Interviewer: Which surface does this nanobody cover on its target, a VOC family protein from the Bacteroidota/Chlorobiota group?

The target sequence is: MAKVVHFEIPAEDPKRAVEFFSTVFGWKFNRWGENNDYYLTESGPKEEPGIEGAIMKWNHPDQPIVNTIQVEDIESTLKLIEENGGEIVVPLQTIPGVGKHCYFKDPSGFLHGAMEPEME

The starting binder is: EVQLQASGGGLVQAGGSLRLSCAASRSVSGFLSIGWYRQAPGKQRELVASITIDDVTYYPDSVKGRFAISRDNAENTVYLQMNSLKPEDTAVYYCNTRASFGQDFWGQGTQVTVSS

Co-folded model of the target and the binder:
């Protein structure tokens, strides 16, 4: 089954945004990567319902919040997206330690991610 | 995975113009956004222009009206046209593409020096 497993919240000032979510919601953060303004959330114990995501430095003020859907076979999923009125806008990329990821637009024009996790 | 090469910097008098180029090792149309950043000594790197996959551009107030970003998909190149340059624009300029999960690919910087 395919579920949303990650979210990306863009911010002009990621450290200010990290402070906001930490203060208001008690979220904790770990910076991902040495040169990235990308902060992974730790918002509760693994056994509690919910998903984790990230706050990231934006490249433009209209950059949307993006949910990423985990799938079993990303290559088959890409074909289905295009066959059903979607558009792949950032092609599949392999990310060491994470898996394969792309960004796509649904038929309404909204941006999403899709990923296949790296096998153990 | 993506290699970027920025060029076109140099020394210019205040009020002058420069055009920076950023050549990419693969298509510039396959990224959500492409940006130009600058960093002056002792300061943080700051965004000065970005262009999205839908050709929406953004500029901070400090350069709006003076800088213009564009891309040439056939040449895999992104440009920054800088007009009406001021000494405050002196910095190393970098191009950047944004990949999945916040992975940024950065070009080597090109120095821009604006004398009064």
């Amino acid at each position: 089954m395919a579920k949303v497993v990650h979210f990306e919240i863009p911010a002009e000032d990621p450290k200010r945004a990290v402070e906001f979510f930490s203060t208001v919601f008690g979220w904790k953060f770990n910076r991902w990567g040495e040169n990235n303004d990308y902060y992974l959330t730790e918002s509760g114990p693994k056994e509690e319902p919910g998903i984790e995501g990230a706050i990231m430095k934006w490249n433009h003020p209209d950059q949307p919040i993006v949910n990423t859907i985990q799938v079993e076979d990303i290559e088959s999923t890409l074909k289905l997206i295009e066959e059903n009125g979607g558009e792949i806008v950032v092609p599949l990329q392999t990310i060491p330690g994470v898996g394969k990821h792309c960004y796509f637009k649904d038929p309404s024009g909204f941006l999403h991610g899709a990923m296949e996790p790296e096998m153990e | 995975e993506v290699q970027l090469q920025a060029s076109g910097g140099g020394l210019v008098q205040a009020g002058g113009s420069l055009r920076l180029s950023c050549a990419a090792s693969r298509s510039v149309s396959g990224f959500l956004s492409i940006g130009w950043y600058r960093q002056a000594p002792g300061k943080q790197r700051e965004l000065v222009a970005s262009i999205t996959i839908d050709d929406v551009t953004y500029y901070p107030d400090s350069v709006k009206g003076r800088f213009a970003i564009s891309r040439d998909n056939a040449e895999n190149t992104v440009y920054l046209q800088m007009n009406s340059l001021k000494p405050e624009d002196t910095a190393v300029y970098y191009c950047n593409t944004r990949a999945s999960f916040g992975q940024d690919f950065w070009g080597q910087g090109t120095q821009v020096t604006v004398s009064s």

Designer: It covers several strands and a neighbouring loop. With each chain numbered sequentially, not by an antibody scheme, binder F101 in CDR3 sits among target H6, W32, Y38, I95, V98 and H101. Binder S33, Y37, S50 and R98 hydrogen-bond to N59 in the target loop. All structures and binding outcomes here are computed, not measured.

Interviewer: Would I regret ordering the binder with T52→S/A99→T/F101→T?

Designer: Probably; predicted binding gets worse. The edits at 52 and 99 leave their contacts much the same, but binder T101 keeps only target W32 and I95 of the ring's former partners. Threonine may be too small there, though no edit is isolated. The start remains the reference, the best design so far.

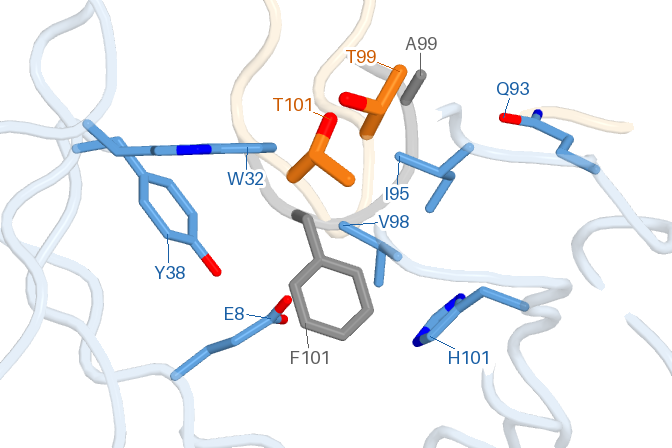
F101→T and A99→T near target W32, Q93 and I95, with old side chains gray, new ones orange and target residues blue. Dashes in these pictures mark polar contacts in a single prediction; the text goes by what most predictions agree on, which may be fewer bonds.

Interviewer: How would you tag D54→R/S100→N/F101→P: better, worse or tie?

Designer: Far worse, as predicted. The variant has no reliable placement, so its contacts are unknown. Arginine would put a positive charge where binder D54 pairs with target K105, and proline could distort CDR3 while removing its aromatic ring.

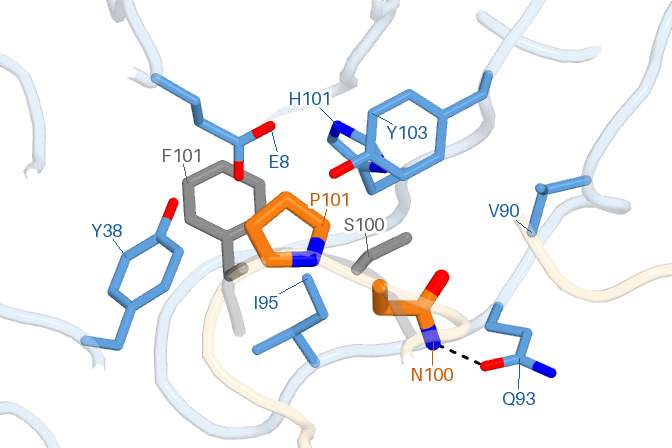
F101→P and S100→N near target Y38, Q93 and H101.

Interviewer: Does S50→Y/V56→T/Q103→G make a weaker binder?

Designer: Yes, it is predicted to be weaker, and its position on the target is uncertain. Binder S50 in CDR2 bonds to the backbone of target N59, where tyrosine may not fit. Glycine also removes the CDR3 side chain that rests on target I95.

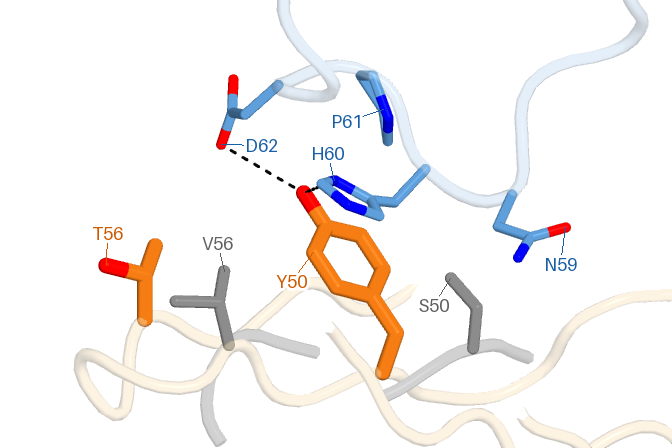
S50→Y and V56→T beside target N59, H60, P61 and D62.

Interviewer: Is binding gained or reduced with D54→Q?

Designer: Reduced, in the prediction. This CDR2 aspartate forms a salt bridge with target K105, which neutral glutamine only grazes. Binder L32 also loses target L111. Since the edit stands alone, it suggests that the negative charge matters.

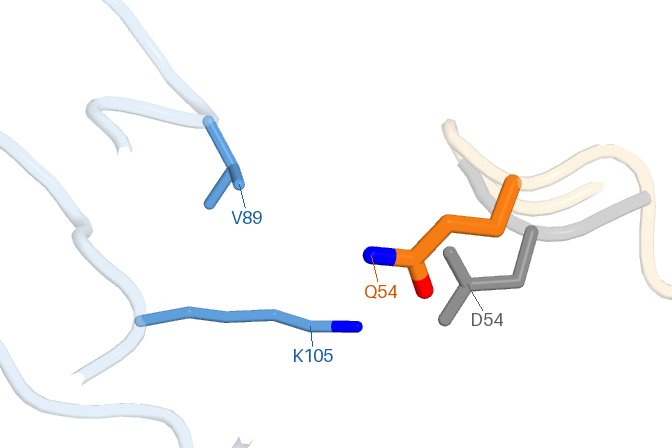
D54→Q beside target V89 and K105.

Interviewer: Rate R98→L/F101→L/D104→Q as positive, negative or null for affinity.

Designer: Positive, by prediction, and it becomes the reference. In CDR3, L98 gives up arginine's hydrogen bonds but stays against target M56. Binder L101 covers less surface yet adds a backbone bond to target Y103, while binder Q104 gains one to target N36. No single edit can take the credit.

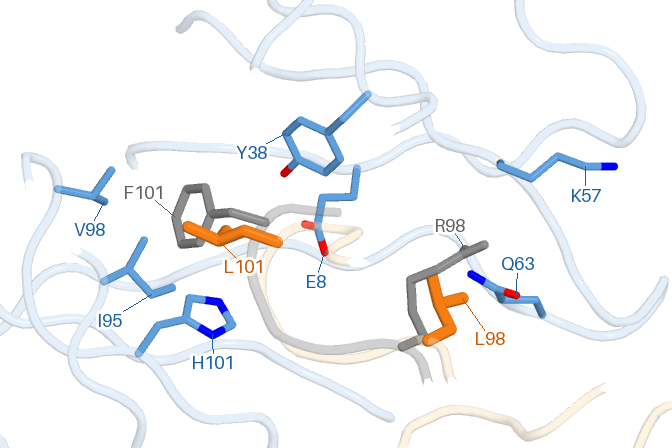
F101→L and R98→L near target Y38, K57, I95 and H101.

Interviewer: Is L32→R/D54→G/Y58→W an order I'd regret?

Designer: Probably; modelled binding worsens. Binder R32 in CDR1 trades packing against target V90 for a salt bridge to target E8, and binder W58 keeps tyrosine's partners. Glycine loses the bridge to target K105, a plausible cost given the D54→Q result.

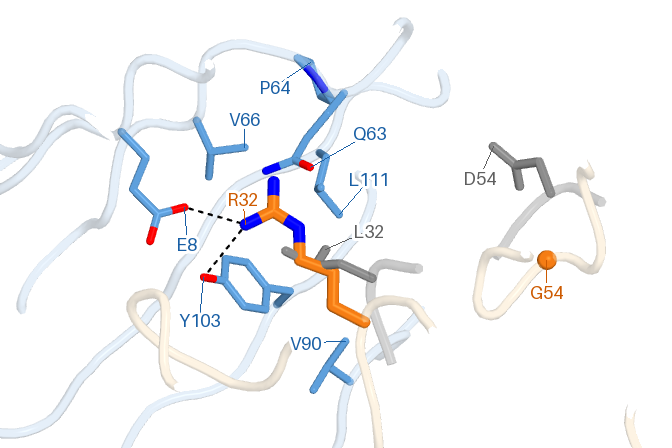
L32→R and D54→G, with target E8, Q63, V90 and Y103.

Interviewer: Better, worse or tie for G35→S/I53→M/G102→N?

Designer: Much worse in the prediction, with no dependable bound arrangement. Binder I53 normally rests on target V89, and both glycines lie close to the target. Adding side chains there may crowd the interface or restrict the backbone.

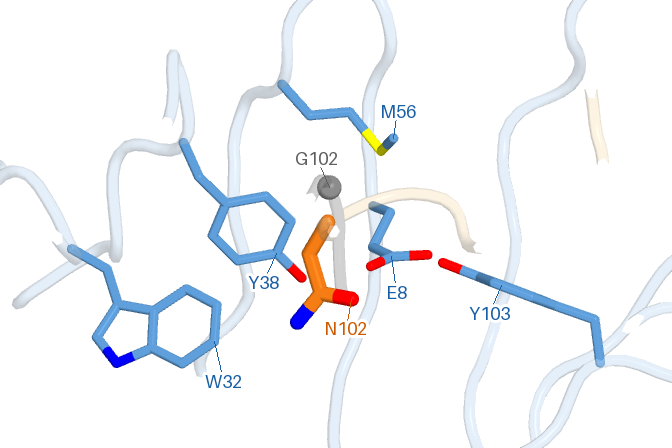
G102→N laid onto the reference pose, near target E8, Y38, M56 and Y103.

Interviewer: Does L98→R weaken the binder?

Designer: No, predicted binding is about unchanged, so leucine stays. Arginine exchanges packing against target M56 for hydrogen bonds to target N59 and the K57 backbone. The polar and nonpolar options seem to balance.

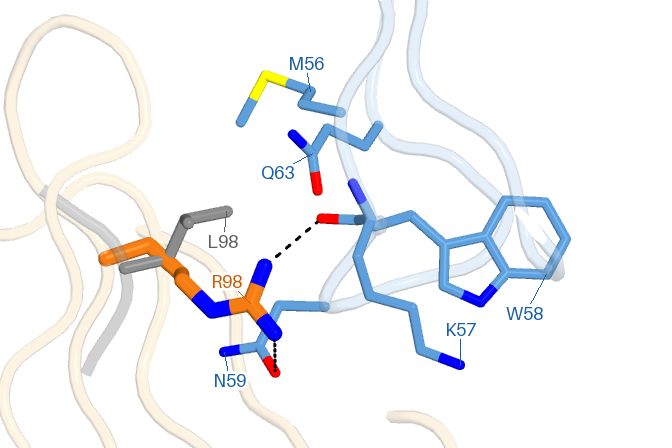
L98→R beside target M56, K57 and N59.

Interviewer: Do we gain or lose binding with T52→N?

Designer: We gain predicted binding, and N52 joins the reference. Both side chains sit against target H60 from CDR2. Elsewhere, binder I53 picks up target K105 and binder L98 reaches target N59, while binder Q103 leaves target W32. The interface may settle differently, but the local contact doesn't explain the gain.

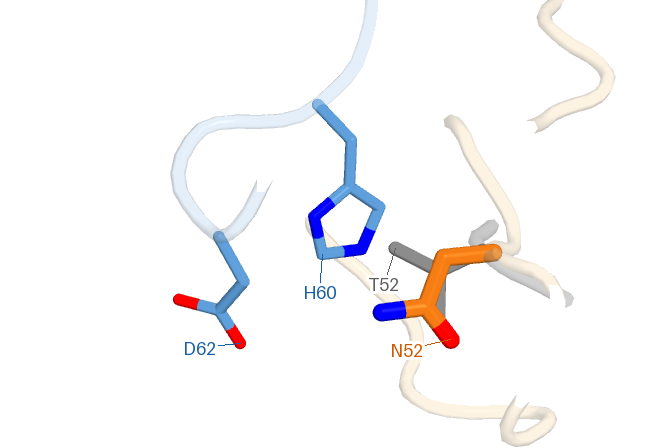
T52→N beside target H60 and D62.

Interviewer: Is S33→R/S100→W/Q103→N positive, negative or null for affinity?

Designer: Strongly negative, by prediction, and the variant cannot be placed with confidence. Binder S33 and S100 hydrogen-bond to target N59 and H101, respectively. Much larger side chains may not fit where these serines do.

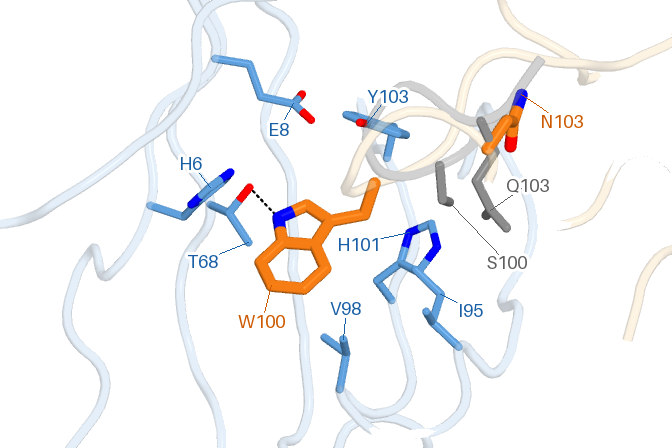
S100→W and Q103→N near target I95, H101 and Y103.

Interviewer: Would I be sorry to order Y58→H/N96→Y/L98→M?

Designer: Probably; binding is expected to worsen. Binder positions 58 and 98 keep their partners, but Y96 in CDR3 replaces a hydrogen bond to target N59 with packing, and binder S33 loses its bond there too. Disturbing that polar network may be the cost.

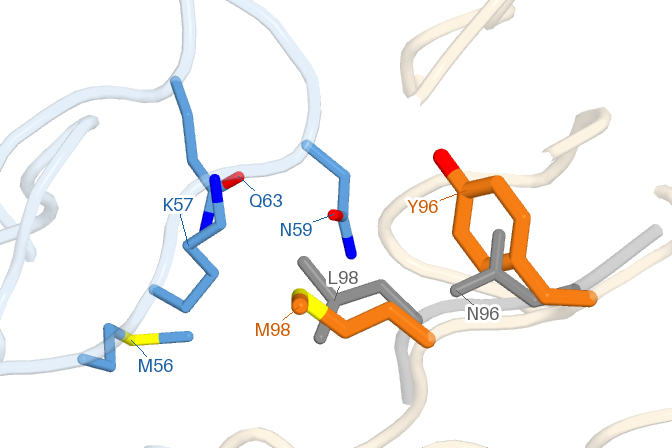
L98→M and N96→Y beside target M56 and N59.

Interviewer: Which tag fits L98→R now that the binder carries N52?

Designer: A predicted tie, so the reference holds. Arginine again bonds to the backbone of target K57 and gives up target M56. Shedding water from a charged group may offset what the bond offers.

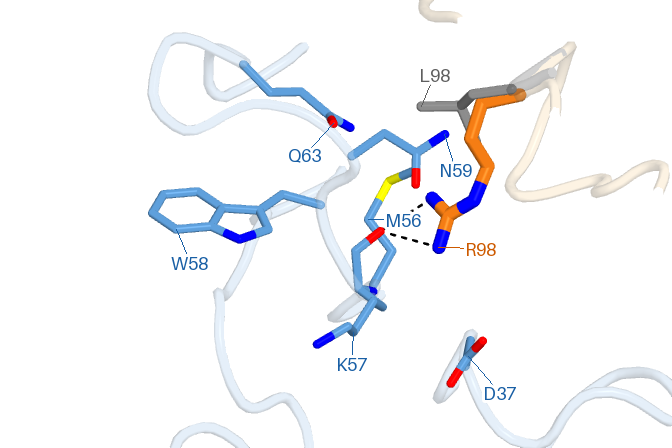
L98→R near target D37, M56, K57 and N59.

Interviewer: Does L101→F make binding weaker?

Designer: No, it is computed to be about the same, and leucine stays. The ring reaches target H6, Y38 and V98, but loses target W32, H101 and the backbone bond to Y103. That looks like an even trade.

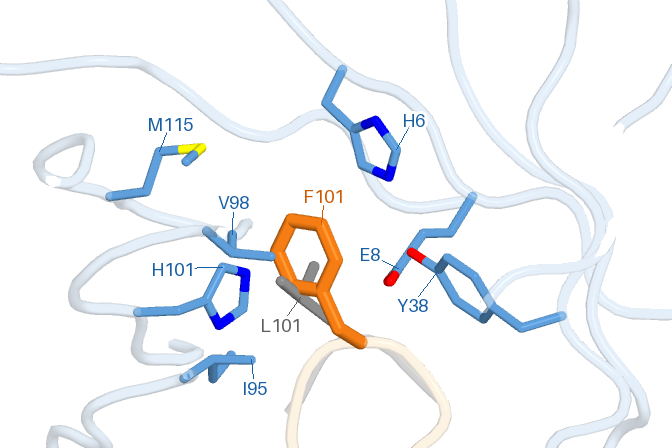
L101→F among target H6, Y38, I95 and V98.

Interviewer: Is binding gained or reduced with G30→D?

Designer: Neither; the prediction hardly moves, and the edit isn't kept. Aspartate in CDR1 leans on target P91, which glycine only brushes, while binder I53 loses target K105. A new contact need not bring a net benefit.

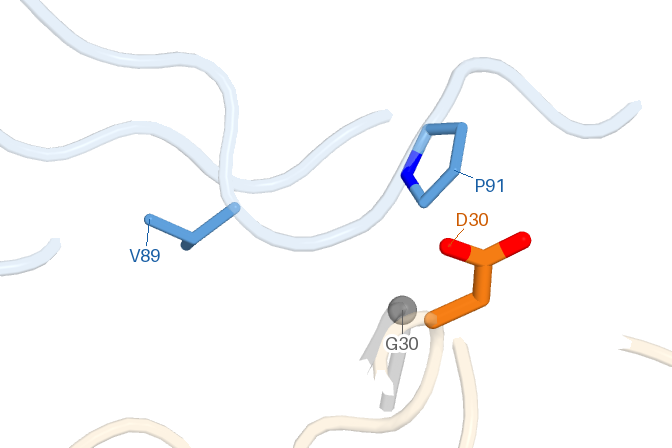
G30→D beside target V89 and P91.

Interviewer: How do you rate L101→Y for affinity?

Designer: Most likely null, going by the prediction, so leucine remains. Tyrosine adds target H6, Y38 and V98 but gives up target H101 and the backbone bond to Y103. This site appears to accept several bulky side chains.

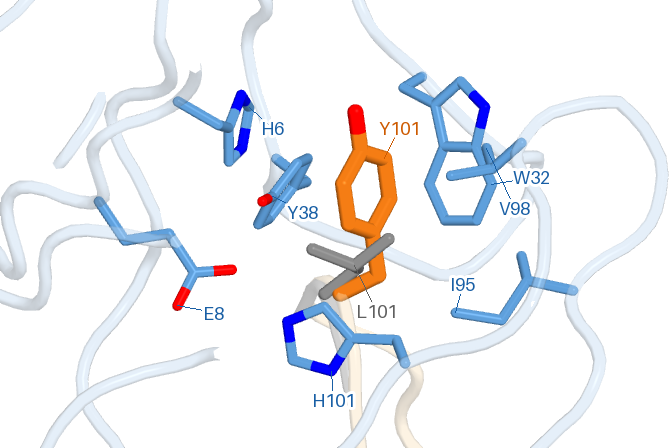
L101→Y among target H6, W32, Y38, I95 and V98.

Interviewer: Would I regret ordering Y58→L/N96→D/S100→Q?

Designer: Probably; predicted binding is far worse. Binder Q100 spreads across target V90, Q93, I95, H101 and Y103, yet binder L58 loses target H60, and framework Y37 loses its bond to target N59. Binder D96 keeps its own bond there but may bury a charge. The contacts alone don't explain so large a drop.

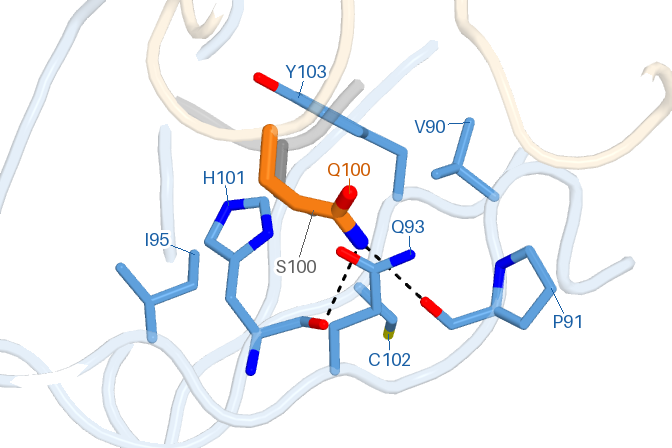
S100→Q among target V90, Q93, I95, H101 and Y103.

Interviewer: Tag I34→T/Y58→N/G102→H as better, worse or tie.

Designer: Far worse by prediction, with no trustworthy pose. The binder loses the ring that lies against target H60 and P61, and histidine may crowd the space near target Y38 and Y103. Both variants replacing binder G102 fare badly, though neither isolates it.

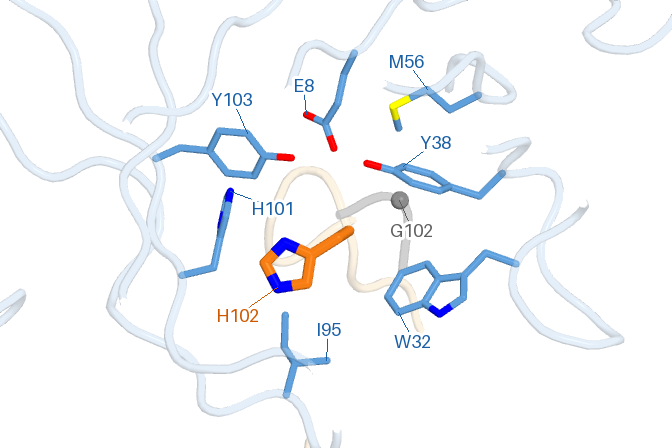
G102→H laid onto the reference pose, near target E8, Y38, M56 and Y103.

Interviewer: Is the binder weaker with T57→Y/N96→G/L101→F?

Designer: Yes, weaker as modelled. Binder position 57 still only skims target H60, and binder F101 packs broadly, but glycine removes a hydrogen bond to target N59. Since L101→F alone ties, losing binder N96 is a reasonable suspect.

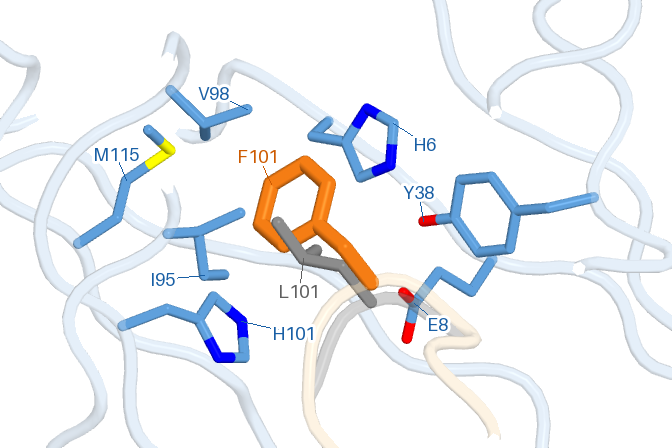
L101→F among target H6, Y38, I95, H101 and M115.

Interviewer: Is binding gained or reduced with L98→M/S100→T/L101→F?

Designer: Gained, in the prediction, making this the reference. Binder M98 keeps target M56 and N59. Where serine engages just target H101, binder T100 also packs against target Q93, C102 and Y103 and bonds to that strand's backbone. Binder F101 combines broad ring packing with backbone bonds to target H101 and Y103. Threonine's extra methyl may help seat the loop, but the edits share the credit.

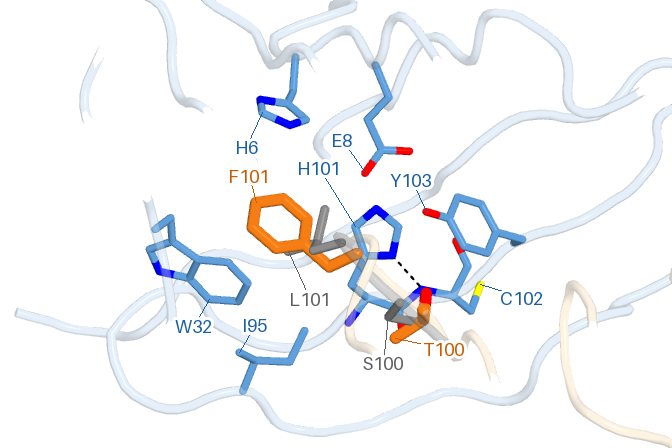
L101→F and S100→T near target W32, H101, C102 and Y103.

Interviewer: Which design is best overall?

Designer: That last variant, predicted to bind far better than the start, with a confidently modelled interface. Its net edits are T52→N/R98→M/S100→T/D104→Q.

Its sequence is: EVQLQASGGGLVQAGGSLRLSCAASRSVSGFLSIGWYRQAPGKQRELVASINIDDVTYYPDSVKGRFAISRDNAENTVYLQMNSLKPEDTAVYYCNTMATFGQQFWGQGTQVTVSS

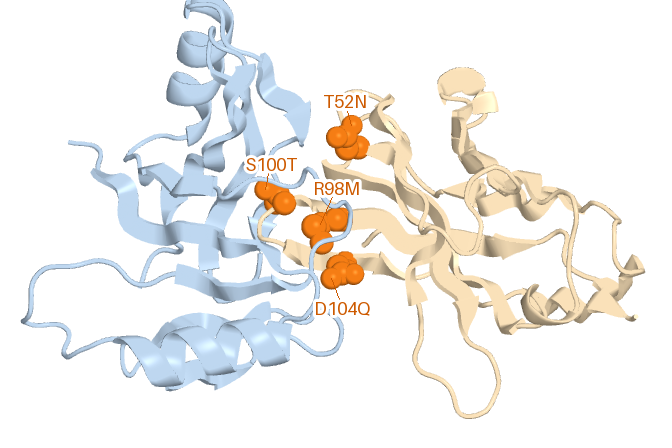
The final complex, with the target pale blue, the binder pale orange and side chains that differ from the start as orange spheres.

Interviewer: So what does this target want from a binder?

Designer: The predictions favor a CDR3 lying closely along the target strand from H101 to Y103. On the binder, that means a small hydroxyl-bearing residue at 100, a bulky, largely nonpolar one at 101, and glycine at 102. Position 98 is more forgiving: leucine and arginine tie, and methionine appears in the best design. Binder Q104 bonds to target N36, though its contribution is never isolated.

Around target N59, they favor keeping the hydrogen bonds from binder S33, Y37, S50 and N96. In CDR2, they favor asparagine over threonine at 52, tyrosine at 58 against target H60 and P61, and aspartate at 54 facing target K105. Binder L32 supplies nonpolar packing against target V90, Y103 and L111.

They argue against removing the charge at binder 54. More tentatively, because those edits come in groups, they disfavor threonine or proline at 101, replacing N96 or G102, and large side chains at 33, 50 or 100, even when these add contacts.